# A minibinder against the anti-anti-sigma regulatory factor of Methylogaea oryzae

The target was the anti-anti-sigma regulatory factor from Methylogaea oryzae.

Target sequence: MGFIGRISKFESADKNTLFVRVHSRFDFRLQREFRAACHVRRYRRYVIDLGGIDCIDSAALGMLMLLYRHAGEDRRAIALIQCGSEVLEILRIARFGQFFEIAGLDAPGERSEDRSLCFAV

Starting binder: DDYYYAFIGVFPFNYKGKKVIILILRSFNKDDEDKETIELFISIDDKDYYQSIPKVSSFDEAISVIKRILESL

Backbone model:
Amino acid sequence: MGFIGRISKFESADKNTLFVRVHSRFDFRLQREFRAACHVRRYRRYVIDLGGIDCIDSAALGMLMLLYRHAGEDRRAIALIQCGSEVLEILRIARFGQFFEIAGLDAPGERSEDRSLCFAV
Amino acid sequence: DDYYYAFIGVFPFNYKGKKVIILILRSFNKDDEDKETIELFISIDDKDYYQSIPKVSSFDEAISVIKRILESL
Repeated sequence: MGFIGRISKFESADKNTLFVRVHSRFDFRLQREFRAACHVRRYRRYVIDLGGIDCIDSAALGMLMLLYRHAGEDRRAIALIQCGSEVLEILRIARFGQFFEIAGLDAPGERSEDRSLCFAV
Repeated sequence: DDYYYAFIGVFPFNYKGKKVIILILRSFNKDDEDKETIELFISIDDKDYYQSIPKVSSFDEAISVIKRILESL
């Protein structure tokens, strides 16, 4: 009950993909809720919508890395989508593109005309 | 899955004219929060992170590994 407003999740029809949206600050206080939402079982694919946050900190980066490990250390298993410009810059500095598929809010950050980044498989 | 909580510190800097990025991933055991595992990710000049850096169990060990890698540049 107390977790409904911070994280939303739902599964694809075939139950192979978990969709997660973070609605609040993505920081240390969210670690338990994020883990409970994402680590209950292993999905073939995760889509993490970060469109509702302005920033990302060391705890959030840690949570994402733990998810990467949980998903089998496969760069194609997890997509981080709807990233705002500040979030994209932090992920770029940390070179998280080696671990995740990353897409912004249609920002001009070298996206060009190809929108397939938002739905990478 | 025996989950930890974790933090990543991101440390970009220049060393001997090279661009260095170090990630320090600190993971804590759910049942023993005083016990941590430290993993290092090191990138030189925008190359992919080094894949063979051993896990360490203390910050002092982590600094020693970092120093050895930097000195090899």

Nothing was measured at the bench; every structure and every effect on binding was predicted by a model.

## The binder's first strand and the loop facing target Arg95

The first mutant combined A6V and D46G and, in the predictions, appeared to compromise binding severely. In the starting design, the initial baseline, binder Ala6 lay against target Gly62 and Leu66, while the binder's loop residue Asp46 held target Arg95 by a salt bridge and a backbone hydrogen bond. The mutant could not be placed reliably, and either added bulk or lost charge might have been responsible.

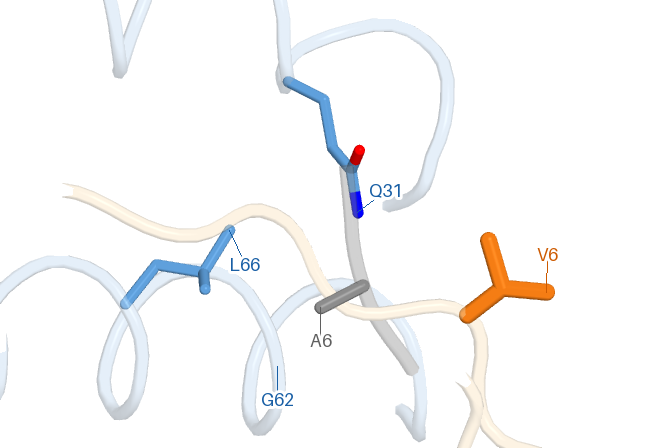
A6V overlaid on the baseline pose, with the old side chain gray, the new one orange and target Gln31, Gly62 and Leu66 blue. These views use one predicted model apiece and draw its polar contacts as dashes; the description keeps to bonds found in a majority of the models.

After Y3W, Y5L, E39D and Y49W, modelled binding moved sharply downward from the baseline. Binder Tyr3 had rested on target Arg35, Tyr5 on target Phe28 and Gln31, and Glu39 had paired with target Arg69. Binder Tyr49 had nestled among target Ala94, Arg95, Gln98 and Phe99. With no credible complex left, the damage could not be apportioned.

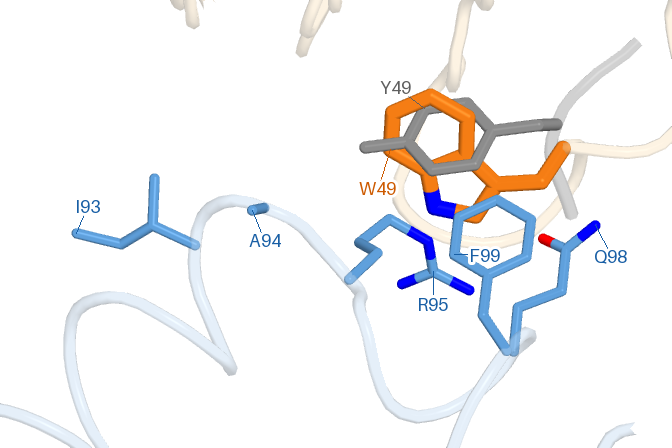
Y49W overlaid on the baseline pose near target Ala94, Arg95, Gln98 and Phe99.

F7Q with E39D made the predicted interaction much weaker. Binder Phe7, on the first strand, had covered target Phe28, Ser58 and Ala59. The pair traded that aromatic surface for an amide and shortened the acid facing target Arg69, and the binder found no dependable position.

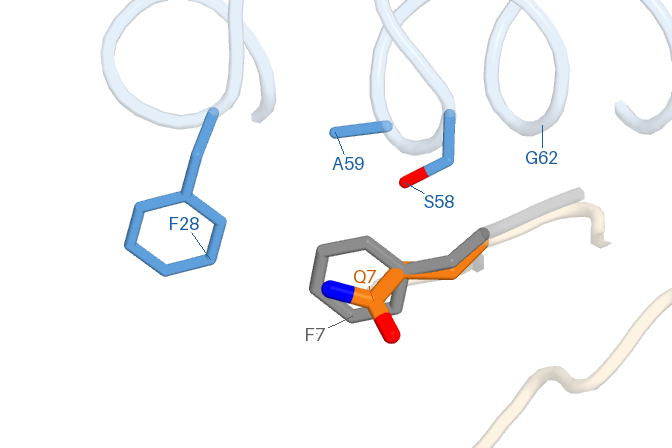
F7Q with target Phe28, Ser58, Ala59 and Gly62.

Computed affinity decreased steeply following Y5R, I21V, E39D and Y49W. These put a charge where binder Tyr5 had met target Phe28, trimmed binder Ile21 against target Arg95, shortened the acid again and enlarged the ring beside target Ala94. No convincing arrangement emerged to show which mattered.

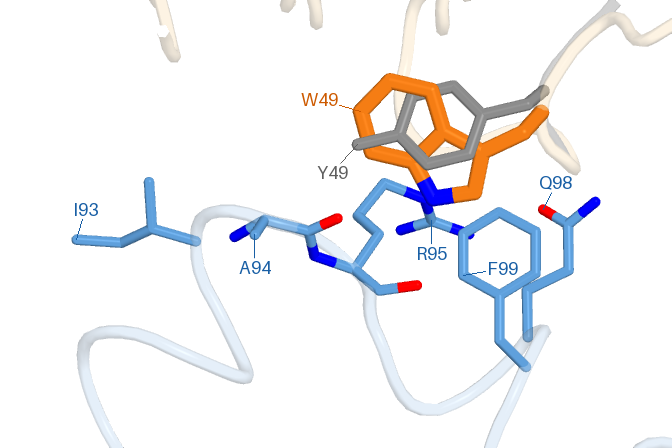
Y49W superimposed on the baseline pose beside target Ile93, Ala94, Arg95, Gln98 and Phe99.

## The nonpolar contacts and target Arg69

I8T with F41I appeared, by the calculation, to compromise binding badly. Binder Ile8 had made a main-chain hydrogen bond to target Ser58 and settled among target Leu61, Gly62, Met65 and Phe96, while binder Phe41, on the third strand, met target Phe99. The mutant lacked a trustworthy pose. A hydroxyl may have suited that greasy patch poorly, but the lost ring was an equally plausible cause.

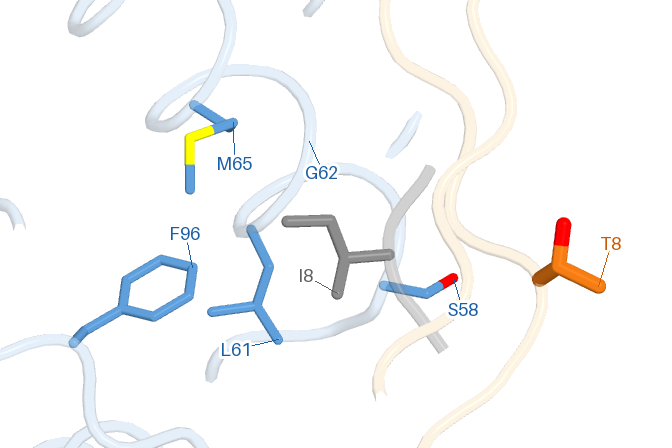
I8T overlaid on the baseline pose among target Ser58, Leu61, Gly62, Met65 and Phe96.

After F7L, L23E, Y49A and Q51N, the model put binding far below the baseline. Binder Leu23, on the second strand, had touched target Ala94, whereas binder Gln51 only grazed target Gln98. Charging a nonpolar position while removing the rings at binder positions 7 and 49 offered several ways to lose grip, and no reliable complex remained to distinguish them.

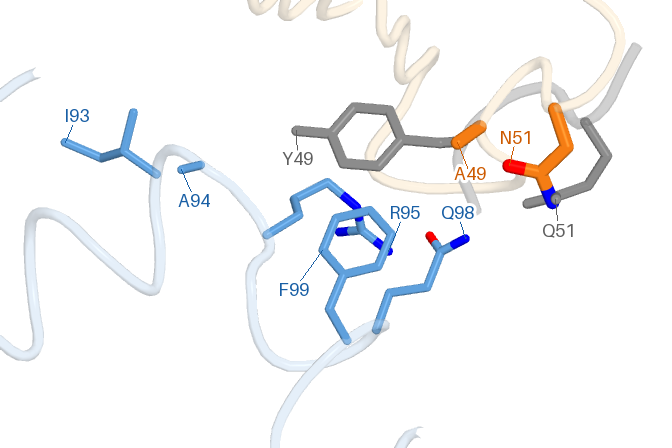
Y49A and Q51N overlaid on the baseline pose near target Ala94, Arg95, Gln98 and Phe99.

E39D alone made the predicted interaction much weaker than the baseline's. Aspartate keeps glutamate's charge but is a methylene shorter, and that sufficed to leave the binder without a settled position. The salt bridge to target Arg69 may have needed the longer reach in this particular background. This mutation could also have accounted for the earlier losses that included it.

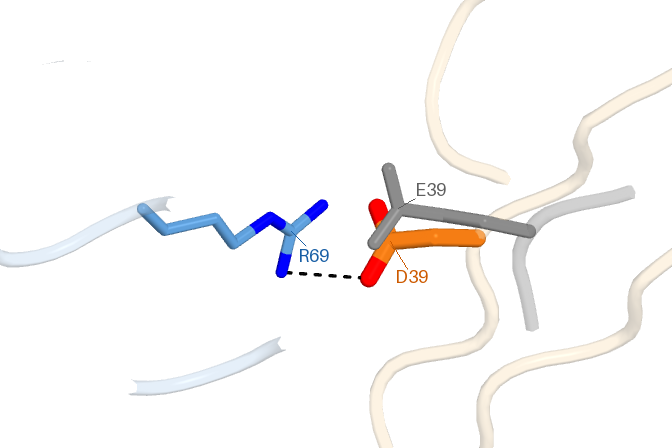
E39D with target Arg69.

Following A6V alone, expected affinity decreased greatly. Binder Ala6 had faced a target helix at Gly62, where the absent side chain allows close approach. Branched valine probably crowded that spot, although the mutant's placement was too uncertain to show it.

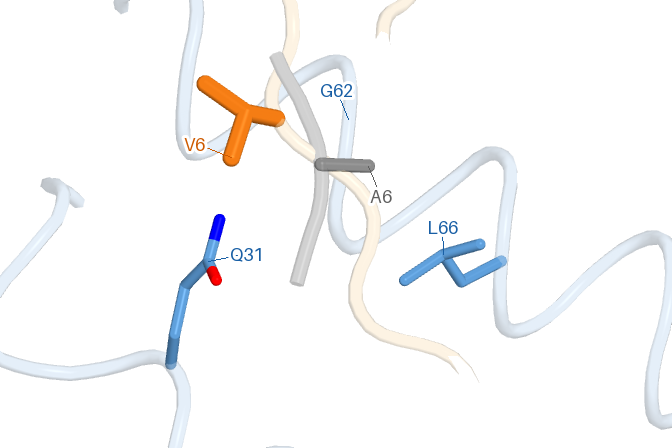
A6V superimposed on the baseline pose beside target Gln31, Gly62 and Leu66.

D1S, Y5S, I8T and V10Y together appeared to compromise predicted binding. The binder adopted a different pose. Its Thr8 had no lasting partner, its Ser5 only brushed target Arg45, and position 1 stayed free. Where binder Val10 had touched target Ala94, tyrosine now lay on target Ile81 and Ala103 and hydrogen-bonded to the backbone of target Gln82 and Gly104, apparently a poor exchange for the original site.

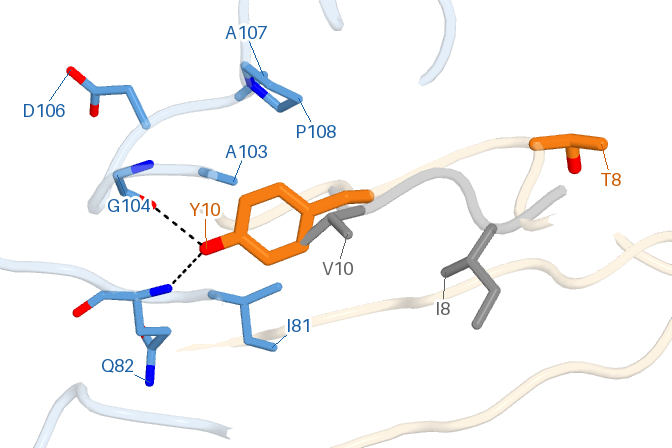
V10Y and I8T, with the old binder laid onto the new pose, near target Ile81, Gln82, Ala103 and Gly104.

## The strand along target Ser58

After F7Q, I8A, E39D and Y49P, modelled binding moved upward, and this mutant became the baseline. Binder Ala8 kept the main-chain bond to target Ser58 but packed only against target Leu61, while binder Gln7 and Pro49 merely skimmed the surface. Binder Asp39 now did form the salt bridge with target Arg69.

The neighbours rearranged too. Binder Tyr50 took over Tyr49's hydrogen bond to the backbone of target Ala94, binder Leu23 shifted from target Ala94 to Phe96, and binder Phe41 reached target Met65. Binder Tyr5 left target Phe28, and binder Lys19 escaped the like charge of target Arg92. Smaller side chains may have let the sheet reseat, making the shorter acid acceptable, but no single mutation could be credited.

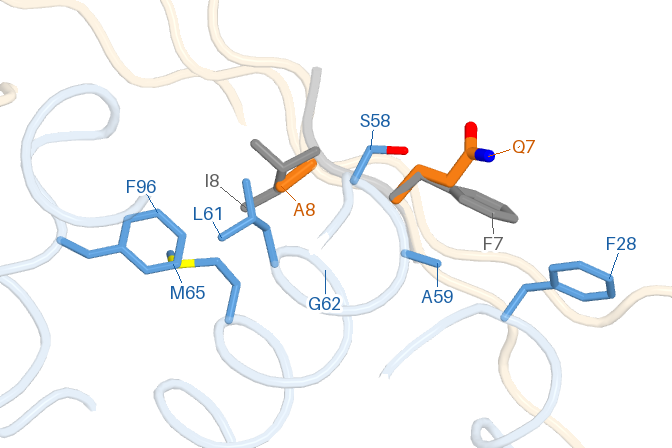
I8A and F7Q with target Phe28, Ser58, Ala59, Leu61, Met65 and Phe96.

Relative to this baseline, Y5G with D46G made the computed interaction far weaker. Binder Tyr5 had leaned on target Gln31, which glycine scarcely reached, whereas binder Gly46 retained the backbone bond to target Arg95. Binder Tyr4 lost its packing on target Arg35, and binder Lys30 drew near that like charge, although binder Tyr3 gained contacts. The glycines may also have loosened the strand and loop.

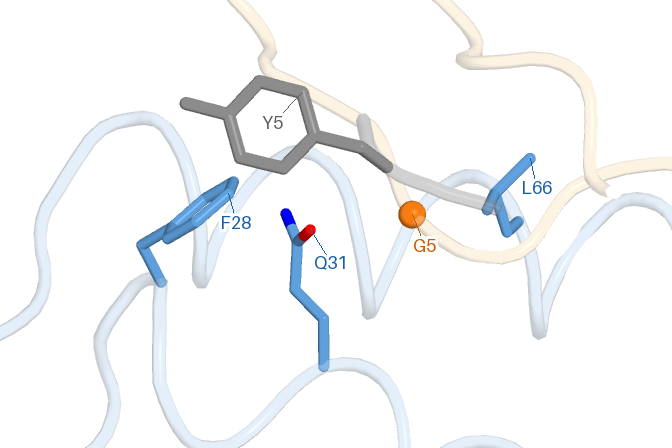
Y5G with target Phe28, Gln31 and Leu66.

Predicted affinity decreased sharply following A8Y, L25M, D45N and D46N. Binder Ala8 had sat against target Leu61, binder Leu25 against target Gly62 and Met65, and both aspartates near target Arg95. Tyrosine might have been too bulky beside the main-chain bond to target Ser58, but without a credible pose that remained a guess.

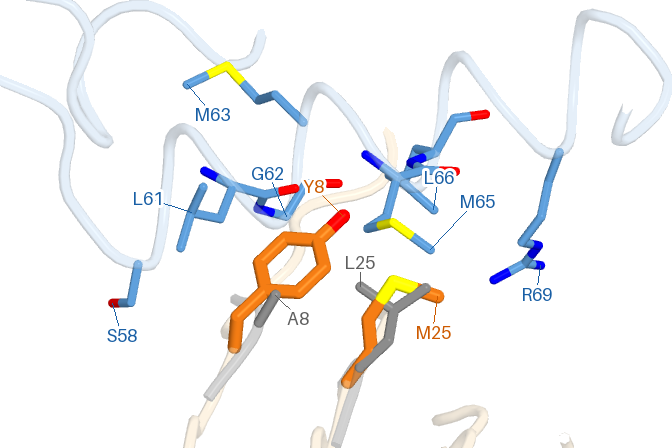
A8Y and L25M overlaid on the baseline pose near target Ser58, Leu61, Gly62, Met65 and Leu66.

## Target Arg95 and the binder's N-terminus

I21V alone appeared to boost binding in the model and was carried forward. Valine, on the binder's second strand, still lay against target Arg95. Binder Lys19 and Ser43 gained backbone hydrogen bonds to that arginine as binder Asp46 lost its own, and binder Val10 picked up target Ile93. Removing one carbon probably gave the arginine room to settle among different partners.

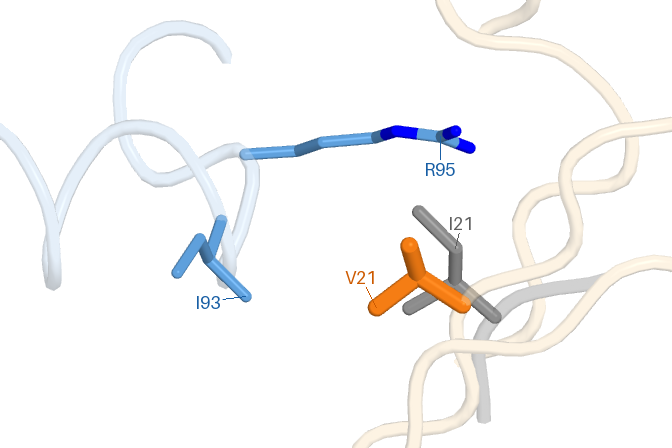
I21V with target Ile93 and Arg95.

After Y3E, Y5F, V21I and L23A, computed binding moved far downward. Binder Tyr3 had rested on target Arg32, Tyr5 had made only glancing contact, and Leu23 had covered target Met65 and Phe96. The mutant could not be positioned with confidence. Undoing the valine and cutting back the leucine's nonpolar surface were both plausible costs.

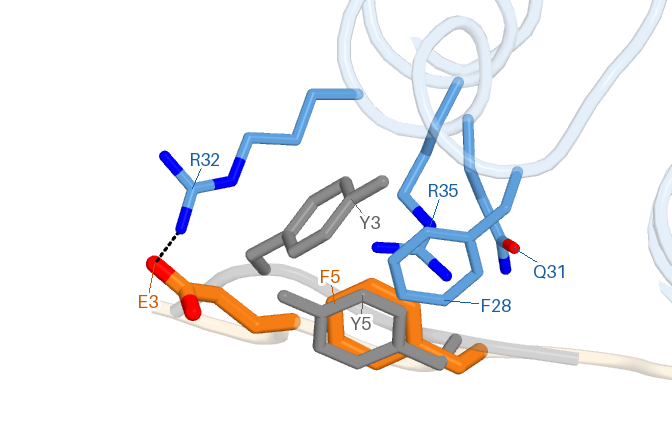
Y5F and Y3E with target Phe28, Gln31, Arg32 and Arg35.

Y3G with Y4W made the predicted interaction much weaker. Binder Gly3 lost the tyrosine's hold on target Arg32, and binder Leu25 came away from target Gly62. Binder Trp4 made a backbone hydrogen bond to target Arg35, which Tyr4 had only grazed, but this apparently did not repay the lost packing.

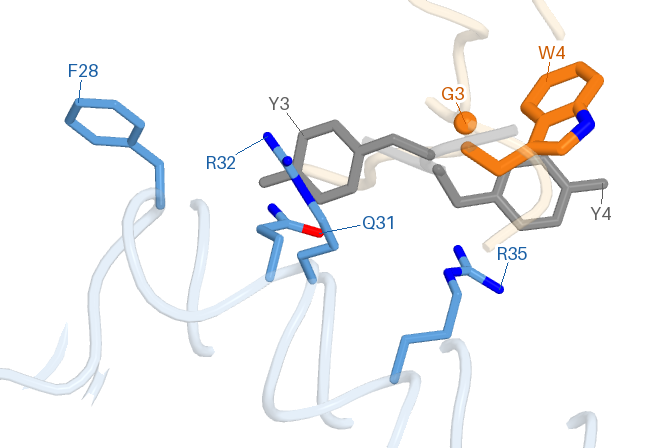
Y4W and Y3G with target Phe28, Gln31, Arg32 and Arg35.

Modelled affinity increased following Y5F and S43N, and both joined the baseline. Binder Phe5 hardly touched target Gln31. On the third strand, binder Asn43 kept a side-chain hydrogen bond to target Arg95 but dropped serine's backbone one, while binder Ser27 gained contact with target Leu66. These small shifts did not clearly explain the gain.

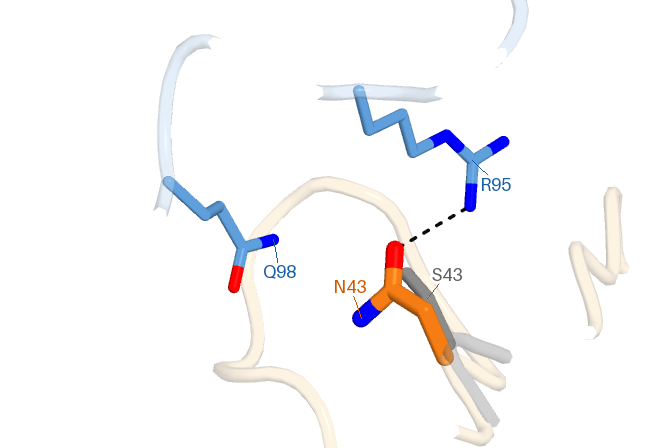
S43N with target Arg95 and Gln98.

K19D with D48F appeared to compromise predicted binding. Binder position 19 kept its backbone bond to target Arg95 despite the charge reversal, while binder Phe48 lay on target Gln98 in place of aspartate's backbone hydrogen bond. Binder Asn43 and Asp46 gained hydrogen bonds to that glutamine, so the contacts left the decline unexplained.

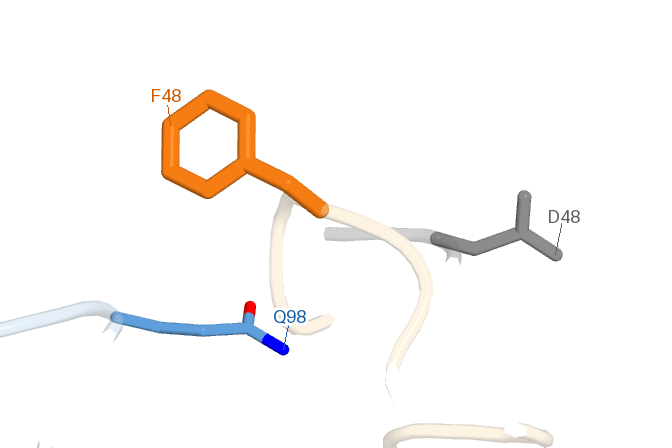
D48F with target Gln98.

## The helix face around target Gly62

After A6V and S64K, modelled binding moved downward from the baseline. Lys64, on the binder's helix, stayed clear of the target, as serine had. Binder Val6 kept alanine's contacts and added target Met63, but binder Leu25 lost target Gly62 and binder Ser27 lost target Leu66. Valine may have propped the neighbouring strand off the helix, consistent with the earlier loss from A6V alone.

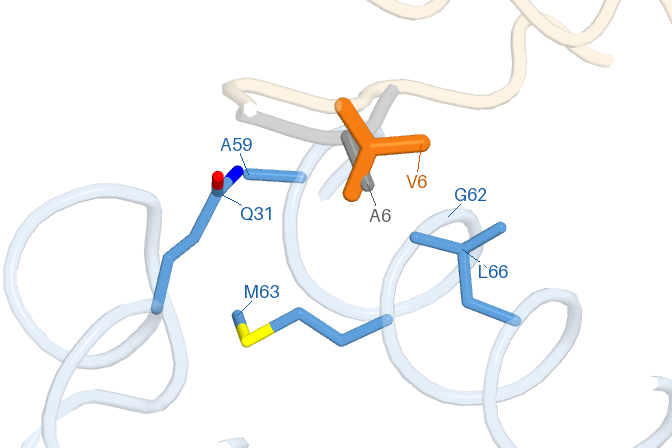
A6V with target Gln31, Ala59, Gly62, Met63 and Leu66.

A8L, L25W, S27V and K30R made the computed interaction weaker. Binder Leu8 reached target Met65 and Phe96, and binder Trp25 hydrogen-bonded to the backbone of target Gly62 and extended to target Arg69. Binder position 27 stayed on target Leu66, and position 30 stayed free. However, binder Gln7 lost its hydrogen bond to target Ser58, and binder Leu23 left target Phe96, suggesting that the added bulk displaced existing contacts.

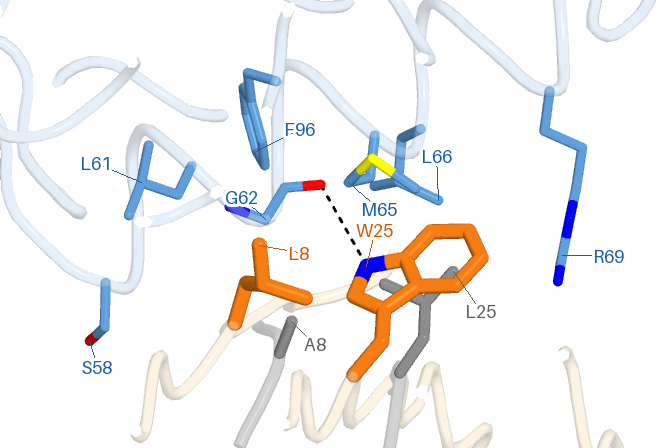
L25W and A8L with target Ser58, Gly62, Met65, Leu66, Arg69 and Phe96.

## The whole interface

The best design was the baseline reached with Y5F and S43N, which also carried F7Q, I8A, I21V, E39D and Y49P. It was predicted to bind far better than the start, with a confidently modelled interface.

Final binder: DDYYFAQAGVFPFNYKGKKVVILILRSFNKDDEDKETIDLFINIDDKDPYQSIPKVSSFDEAISVIKRILESL

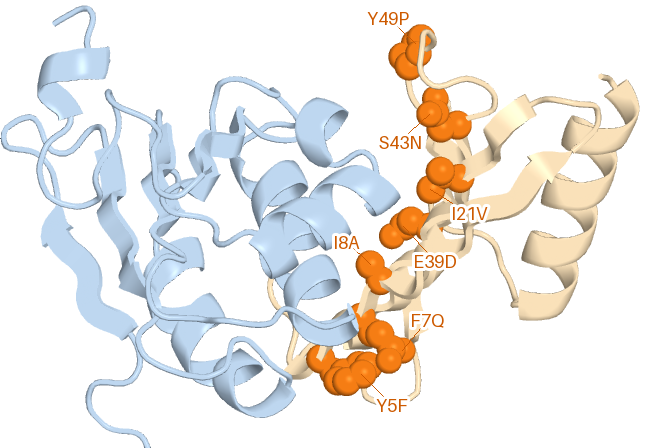
The final complex, with the target pale blue, the binder pale orange and side chains that differ from the start as orange spheres.

The predictions favored a sheet lying close against the target's helices. That meant small side chains at binder Ala6 and Ala8, with backbone hydrogen bonds to target Gln31 and Ser58 respectively, and a polar Gln7 also bonding to that serine. Beside them, the binder's nonpolar Leu23, Leu25 and Phe41 covered target Met65, Leu66, Phe96 and Phe99.

Around the rim, the favored binder cradled target Arg95 with a compact Val21 and hydrogen bonds from Asn43 and the Lys19 backbone. Its acidic Asp39 paired with target Arg69, though the shorter acid was tolerated only alongside other mutations. Aromatic rings flanked the site, with binder Tyr3 on target Arg35, His39 and Leu66, and binder Tyr50 on target Arg95, Gln98 and Phe99.

The clearest thing to avoid was valine at binder position 6. On the less certain evidence of combined mutations, the predictions also disfavored bulky or polar replacements at binder position 8, glycine at 3 or 5, and a charged or truncated residue at 23. Extra contacts from larger side chains brought no predicted benefit when their neighbours lost their own.